Engineer: The site has a conspicuous arginine, on a helix just after two glutamates. The target is a VOC family protein from a Nitrospinota bacterium, and the binder is an antibody Fv, numbered sequentially along each chain.

Target: MASDSPDSRPAVALGHVSLEVSDLPASAEFFTGLGMREIVLRDSFAVLELRGGSHLILNQAEGPVSPGTKVPFDLMVDDIEATRDAFEERGLSPSGFEKGQVHTEFTISGPDGCNVTMTSSHTSGRVV

Starting design: VH: QVQLQQSGPEDVKPGASVKISCKASGYKKSFLAHPLNWVKQSPGKGLEWLAHINLFLYTEYNPSLKSRATLTVDKSSSTVYLELRSLTSEDSSVYYCARGPWYGAKKPDSYWGQGTTVTVSS VL: DIVMTQTPSSLPVSLGDQASISCRSSQSFLYSSGKRYLEWYLQKPGQSPKLLIYKASNRLSGVPDRFSGSGSGTDFTLKISRVEAEDLGIYYCFQSLQLPPTFGAGTKLELK

Predicted complex (target, then binder):
Amino acid sequence: MASDSPDSRPAVALGHVSLEVSDLPASAEFFTGLGMREIVLRDSFAVLELRGGSHLILNQAEGPVSPGTKVPFDLMVDDIEATRDAFEERGLSPSGFEKGQVHTEFTISGPDGCNVTMTSSHTSGRVV
Amino acid sequence: QVQLQQSGPEDVKPGASVKISCKASGYKKSFLAHPLNWVKQSPGKGLEWLAHINLFLYTEYNPSLKSRATLTVDKSSSTVYLELRSLTSEDSSVYYCARGPWYGAKKPDSYWGQGTTVTVSS
Amino acid sequence: DIVMTQTPSSLPVSLGDQASISCRSSQSFLYSSGKRYLEWYLQKPGQSPKLLIYKASNRLSGVPDRFSGSGSGTDFTLKISRVEAEDLGIYYCFQSLQLPPTFGAGTKLELK
Repeated sequence: MASDSPDSRPAVALGHVSLEVSDLPASAEFFTGLGMREIVLRDSFAVLELRGGSHLILNQAEGPVSPGTKVPFDLMVDDIEATRDAFEERGLSPSGFEKGQVHTEFTISGPDGCNVTMTSSHTSGRVV
Repeated sequence: QVQLQQSGPEDVKPGASVKISCKASGYKKSFLAHPLNWVKQSPGKGLEWLAHINLFLYTEYNPSLKSRATLTVDKSSSTVYLELRSLTSEDSSVYYCARGPWYGAKKPDSYWGQGTTVTVSS
Repeated sequence: DIVMTQTPSSLPVSLGDQASISCRSSQSFLYSSGKRYLEWYLQKPGQSPKLLIYKASNRLSGVPDRFSGSGSGTDFTLKISRVEAEDLGIYYCFQSLQLPPTFGAGTKLELK
């Protein structure tokens, strides 16, 4: 009986996601301010680390970045209400809550005017 | 404007424990919107960072504390506590709480408590 | 731990002098954004430390423009173009690039 259970810790994790940015130092500062760890900051790219060891790669864009674009990921936090209050205190002008069946969300605008979604924890208490 | 008010002086014996507090006021929504730090200043010595707690209640400690310290939070009173255990005369110092700036802000601010003197004497 | 070495330990001045304080880190910040994690503090007699400079060169709101910070890599400098009486006290550099964050030993700016 050596087969994996559906309750076993998943064997794979998200490794990398990428985002094109117009001002690399400003974007790195923004995301580290949200709770990421800076690993590398170079002239043309940055590597930031999320909880669990996933990386966000920031690439210096060669052309303009469209404002209002939704980034290709969201950020899960343990306490969505405390997080929104903290971001409001910081002057990040978070949106109101949007509530779904399994999670609550809000957005903030980053550099380049991109939209970043913060989402409530939705782990089922299983080890991840 | 944010203020950090610390508890009063402590006079204790070697081997005892002390629990000092830092109460935040003047914030709009969140007193841990920026990490709250503890900093030690010994007589005739410089500053030593001890620990911080962030808005997610994650803590980091200076290894120099040798696991003798614990940060706790009372959210209802907006107060962070630093407990120091197994005190020696080397722990006699002024202890500050401080909240650093968030550099994404247009006008970052920095706040320090008034300091708490801990004296460990036999 | 990153050791922050400040020189001089004591800097006697006359009012109106230029002052220069050096801070050197034991590890290079060149391959990271080390400037973003370097700060300068002033502690006046009987007071708590106060932030003056963040990101190596940015003045906090209300800090006079006679204060300037510069440097990168391992070498950082705080300059005061014309020292005033309110500038006297102990200056500390501080790094938060690597845990544990560390202060320099301080530089006492004092009258001759």

How do they meet?

Analyst: All structures and binding effects here are computed predictions, and none is an experimental result. That arginine is target Arg90. The heavy-chain CDR-H1 loop lies along its helix, with backbone hydrogen bonds involving target Glu89 and Arg90. CDR-H2 reaches target Val77 and Asp78, while the light chain forms salt bridges with target Glu29 and Glu38.

Engineer: What does heavy-chain Phe56Tyr do in CDR-H2?

Analyst: Predicted binding is much stronger, and this becomes the parent sequence. Phenylalanine rests against target Val77, whereas tyrosine lies against Asp78 and Asp79 and hydrogen-bonds to Thr83. The hydroxyl probably suits this polar patch by giving the ring a bonding partner. Elsewhere, heavy-chain Ser30 gains a backbone hydrogen bond with target Glu89, and light-chain Arg36 gains a salt bridge to target Glu29.

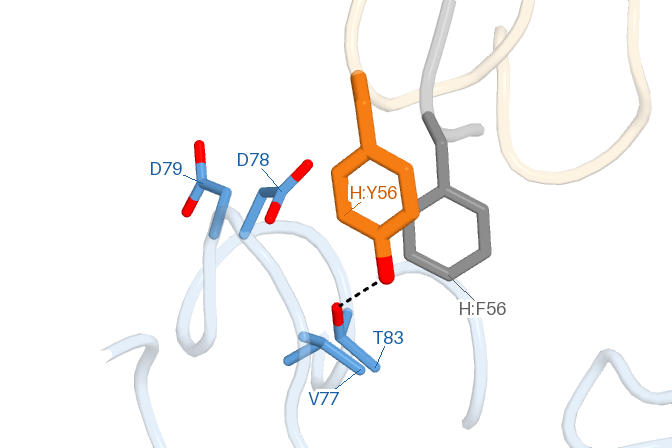
Heavy-chain Phe56Tyr, with the old side chain gray, the new one orange, and target Val77, Asp78, Asp79 and Thr83 blue. Here and below, any dashes link polar atoms that lie close in one sampled model; some don't hold up in repeat predictions, and the text doesn't count them.

Engineer: And light-chain Arg36Ser, in CDR-L1?

Analyst: It underperforms the parent sequence in silico and is dropped. Arginine forms salt bridges with target Glu29 and Glu38 and a hydrogen bond with Thr32. The short, neutral serine keeps no lasting contact. The binder also shifts, and heavy-chain Tyr56 loses touch with target Asp79, so the cost may extend beyond the edited loop.

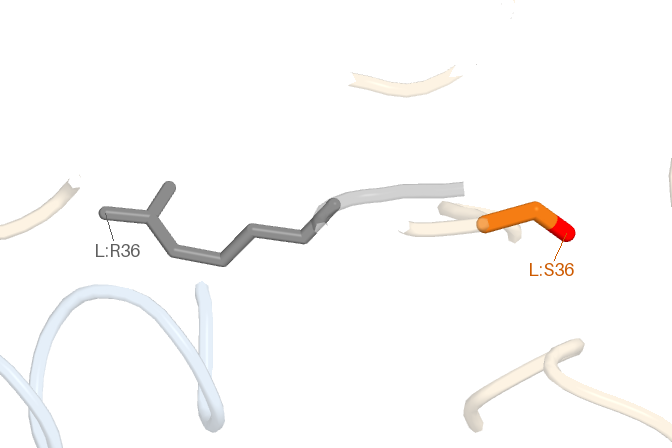
Light-chain Arg36Ser, with the old binder superimposed on the new pose and no target residue near enough to draw.

Engineer: What about heavy-chain Tyr56Phe + light-chain Tyr31Phe?

Analyst: Predicted binding is much weaker, so neither is kept. Each edit removes a hydroxyl. Heavy-chain Phe56 lies against target Val77, Asp78 and Asp79 but cannot hydrogen-bond to Thr83. Light-chain position 31, in CDR-L1, touches target Ile39 with either ring, though light-chain Tyr37 loses its bond to the target Glu38 backbone. The first trial makes position 56 the likelier cause, but this pair cannot separate them.

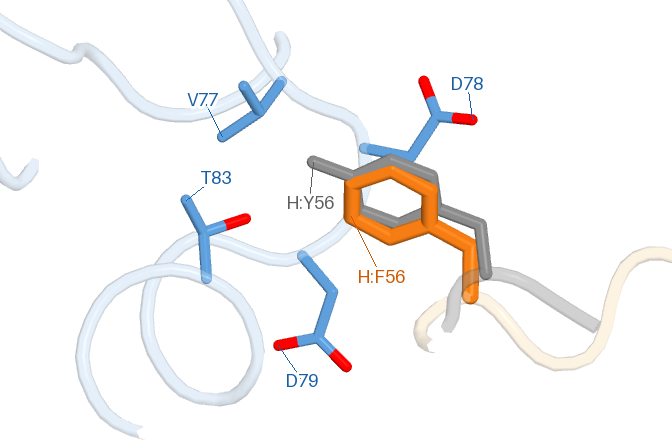
Heavy-chain Tyr56Phe beside target Val77, Asp78, Asp79 and Thr83.

Engineer: How does heavy-chain Ala33Tyr fare in CDR-H1?

Analyst: It underperforms badly in silico and is discarded. Alanine nestles against target Ala86 and Glu89 and makes a backbone hydrogen bond with Arg90. With tyrosine, the complex cannot be modelled reliably. A plausible inference is that the ring is too large for a spot so close to the helix.

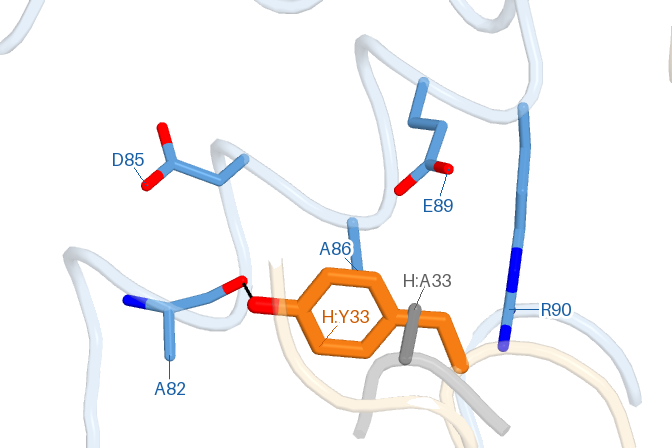
Heavy-chain Ala33Tyr with target Ala82, Asp85, Ala86, Glu89 and Arg90.

Engineer: What comes of heavy-chain Ser30Val + light-chain Tyr37Lys?

Analyst: The pair weakens predicted binding, and the parent sequence stays. In CDR-H1, valine keeps serine's contact with target Asp85 and adds Ala86, but the backbone hydrogen bond with Glu89 disappears. In CDR-L1, tyrosine's bond to the target Glu38 backbone goes, and lysine finds no stable partner despite the acids nearby. Either loss could matter.

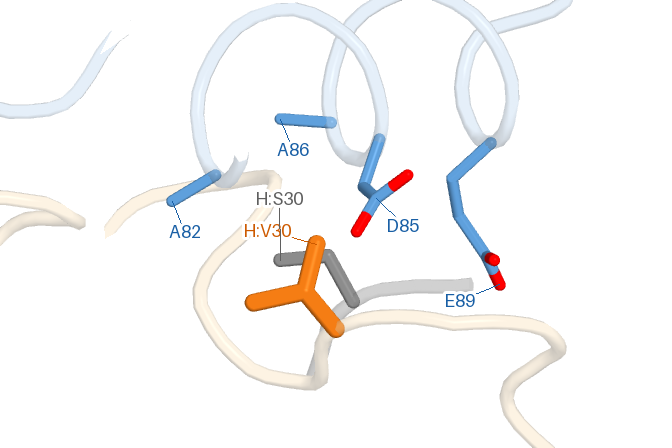
Heavy-chain Ser30Val alongside target Ala82, Asp85, Ala86 and Glu89.

Engineer: And heavy-chain Tyr56Phe + heavy-chain Ala105Ser?

Analyst: This variant underperforms by a wide margin in silico and is set aside. Position 56 gives up target Asp78, Asp79 and the Thr83 hydrogen bond, touching only Val77. In CDR-H3, alanine just grazes target Arg90, and serine holds no contact. Both trials that restore heavy-chain Phe56 fare poorly, which points to the hydroxyl, although each includes a second edit.

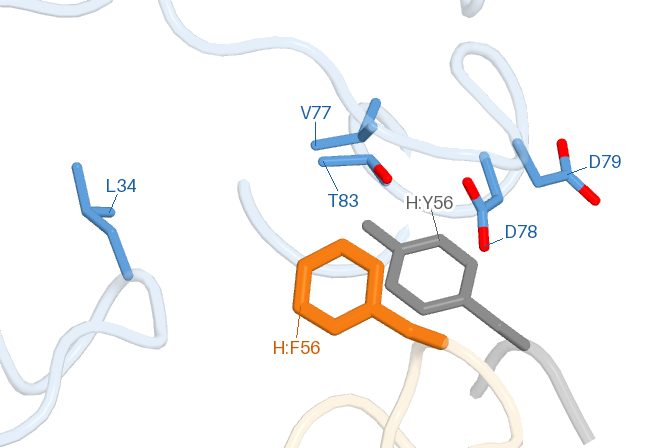
Heavy-chain Tyr56Phe among target Leu34, Val77, Asp78, Asp79 and Thr83.

Engineer: What happens with heavy-chain Trp102Thr, in CDR-H3?

Analyst: Predicted binding is about the same, and the parent sequence keeps tryptophan. The large ring touches target Gly33 and Arg90 and hydrogen-bonds to the Gly33 backbone. Threonine retains only the Arg90 contact. New contacts elsewhere may compensate, as heavy-chain Tyr27 meets target Glu89 and heavy-chain Lys106 meets target Gly91.

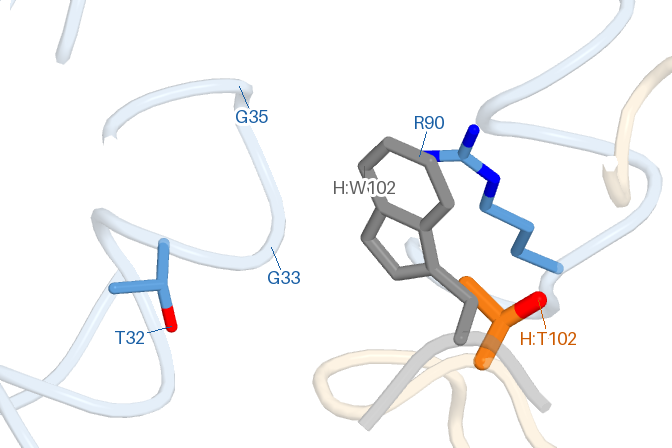
Heavy-chain Trp102Thr near target Thr32, Gly33, Gly35 and Arg90.

Engineer: How about heavy-chain Ala33Asp + light-chain Lys55Arg?

Analyst: Together they give much weaker predicted binding, and neither carries forward. In the parent sequence, the alanine sits against the target helix and the CDR-L2 lysine pairs with target Glu29. The variant has no trustworthy bound arrangement, so its contacts are unknown. Arginine preserves the positive charge, whereas aspartate brings a negative one near target Asp85 and Glu89. Crowding and repulsion there are plausible, but neither edit is tested alone.

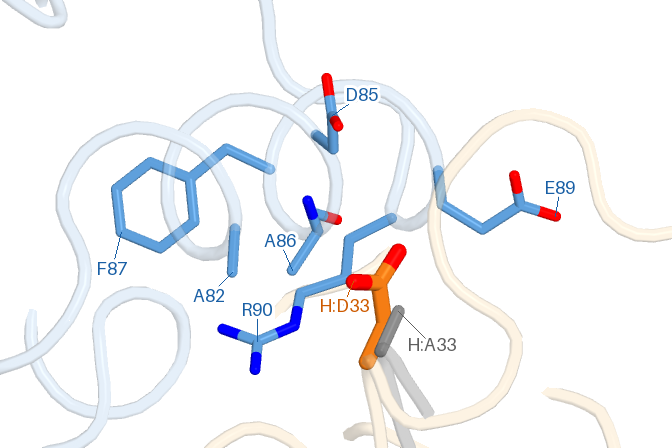
Heavy-chain Ala33Asp, with the variant overlaid on the earlier design's pose, beside target Asp85, Ala86, Glu89 and Arg90.

Engineer: What does light-chain Arg36Tyr give?

Analyst: It roughly matches the parent sequence in silico and is not adopted. Tyrosine replaces none of arginine's contacts with target Glu29, Thr32 and Glu38, and light-chain Lys55 also loses its salt bridge. These charge pairs therefore look dispensable, and their loss alone cannot explain the serine result. A large side chain may help support the loop, but the contacts do not settle it.

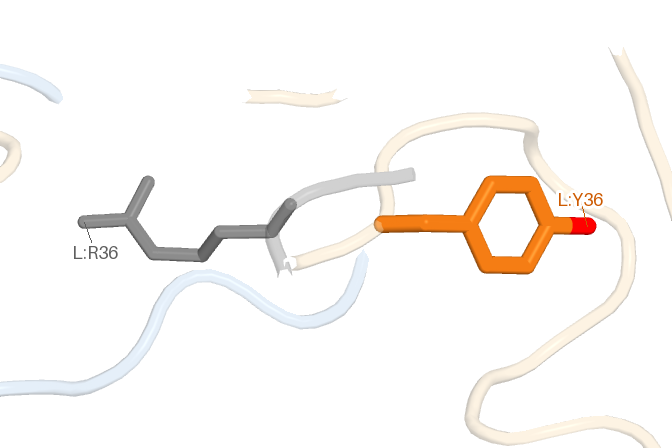
Light-chain Arg36Tyr, with the old binder superimposed on the new pose and no target residue within drawing range.

Engineer: And heavy-chain His34Tyr, in CDR-H1?

Analyst: It outperforms the parent sequence in silico and takes its place. Histidine only brushes target Arg90, while tyrosine settles against it, probably because the longer aromatic side chain offers arginine more surface. Heavy-chain Tyr27 gains contact with target Glu89, and heavy-chain Ser30 and Leu55 with target Ala86. Heavy-chain Tyr56 loses its bond to target Thr83, so that particular partner appears not to be essential.

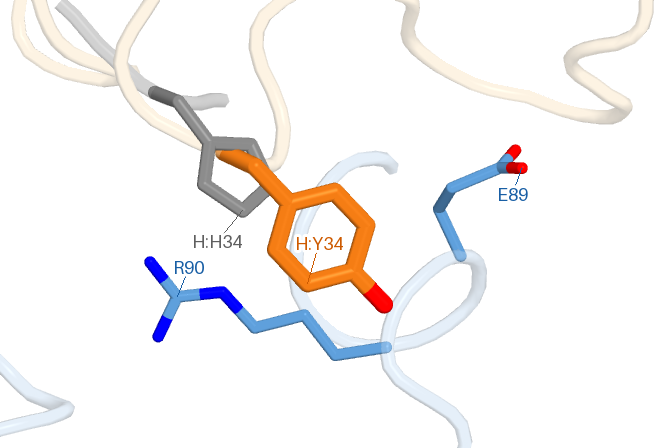
Heavy-chain His34Tyr next to target Glu89 and Arg90.

Engineer: What is the effect of heavy-chain Ala33Gln?

Analyst: Predicted binding is far weaker, so alanine stays. Its close fit against target Ala86, Glu89 and Arg90 gives way to a complex too uncertain to interpret. Aromatic, acidic and neutral polar replacements have now all appeared in much poorer variants. All are larger than alanine, making lack of room the simplest inference.

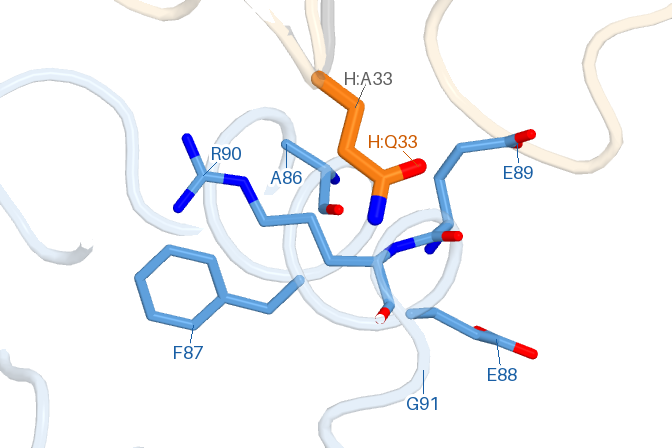
Heavy-chain Ala33Gln, with the variant overlaid on the earlier design's pose, beside target residues Ala86 through Gly91.

Engineer: How does heavy-chain Leu55Tyr do in CDR-H2?

Analyst: In silico it underperforms sharply, and leucine is retained. Leucine makes nonpolar contacts with target Ala86 and Phe87. Tyrosine touches target Ala82, Thr83 and Ala86 but leaves Phe87, suggesting that a rigid ring fits this patch less well. Heavy-chain Tyr58 loses its hydrogen bond to target Arg51, and heavy-chain Tyr56 trades a bond to the target Leu34 backbone for one to Thr83.

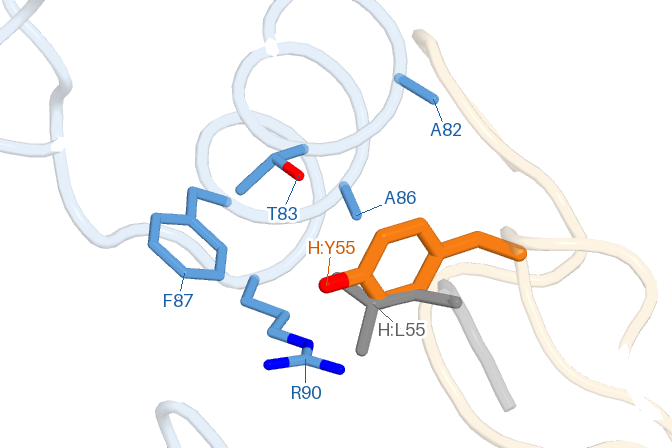
Heavy-chain Leu55Tyr with target Ala82, Thr83, Ala86, Phe87 and Arg90.

Engineer: What about heavy-chain Gly104Ala + light-chain Ser96Thr?

Analyst: Predicted binding is stronger, and both join the parent sequence. The contacts do not explain why. Heavy-chain position 104, in CDR-H3, only skims target Glu29 before and after, and light-chain position 96, in CDR-L3, has no persistent target contact either way. The added methyl groups might steady the loops, but neither edit can be credited individually.

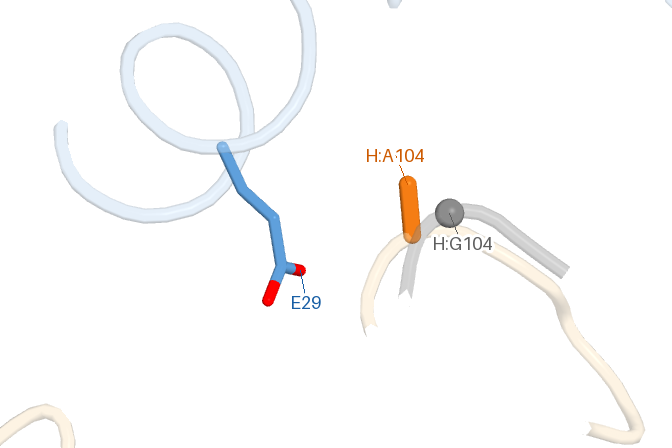
Heavy-chain Gly104Ala near target Glu29.

Engineer: And heavy-chain Ser110Asp, in CDR-H3?

Analyst: Predicted binding is essentially unchanged, and serine remains. Neither residue engages the target consistently, so the added charge probably has little to act on.

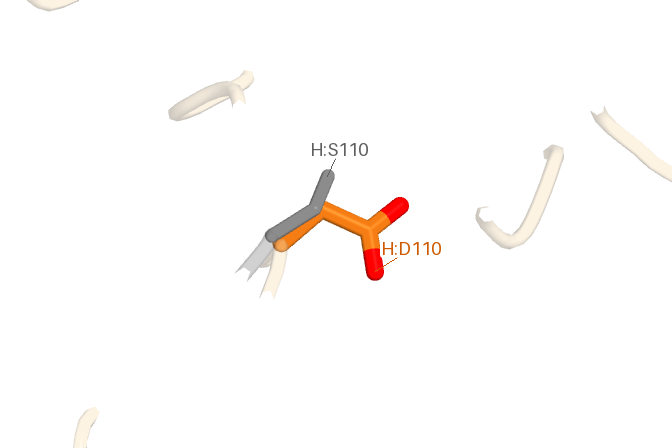
Heavy-chain Ser110Asp, with no target residue close enough to show.

Engineer: Which design comes out best overall?

Analyst: The one carrying heavy-chain His34Tyr + Phe56Tyr + Gly104Ala and light-chain Ser96Thr. It far outperforms the starting design in silico, and its interface is predicted with confidence.

Final design: VH: QVQLQQSGPEDVKPGASVKISCKASGYKKSFLAYPLNWVKQSPGKGLEWLAHINLYLYTEYNPSLKSRATLTVDKSSSTVYLELRSLTSEDSSVYYCARGPWYAAKKPDSYWGQGTTVTVSS VL: DIVMTQTPSSLPVSLGDQASISCRSSQSFLYSSGKRYLEWYLQKPGQSPKLLIYKASNRLSGVPDRFSGSGSGTDFTLKISRVEAEDLGIYYCFQTLQLPPTFGAGTKLELK

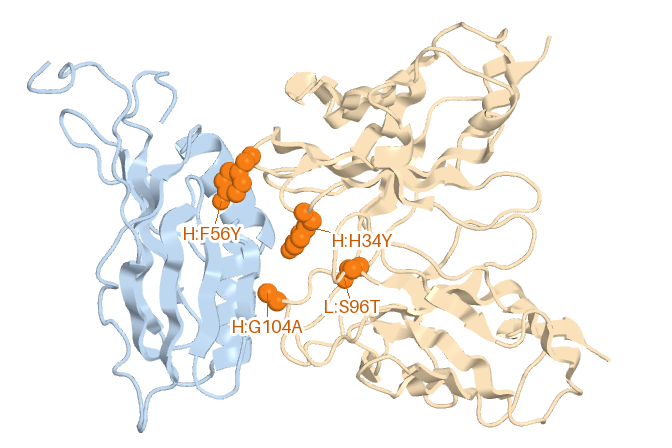
The whole final complex, with the target pale blue, the binder pale orange, and side chains that differ from the start as orange spheres.

Engineer: So what does this target want from a binder?

Analyst: The predictions favor a CDR-H1 that hugs the target helix from Asp85 to Arg90, with backbone hydrogen bonds at heavy-chain positions 28, 29, 30 and 33. They favor a small alanine at heavy-chain 33 and a tyrosine at 34 against target Arg90. In CDR-H2, they prefer leucine at heavy-chain 55, on target Ala86 and Phe87, and tyrosine at heavy-chain 56, which ends up hydrogen-bonded to the target Leu34 backbone. Heavy-chain Tyr58 adds a bond to target Arg51, though no trial edits it.

On the light chain, Ser33 and Tyr37 end up bonded to target Glu38, and light-chain Lys55 pairs with target Glu29, but salt bridges seem less decisive than the heavy-chain fit. Light-chain 36 tolerates arginine or tyrosine, and heavy-chain 102 tolerates tryptophan or threonine. The predictions argue against serine at light-chain 36 and, most strongly, against enlarging heavy-chain Ala33, putting tyrosine at heavy-chain 55, or removing the hydroxyl from heavy-chain Tyr56.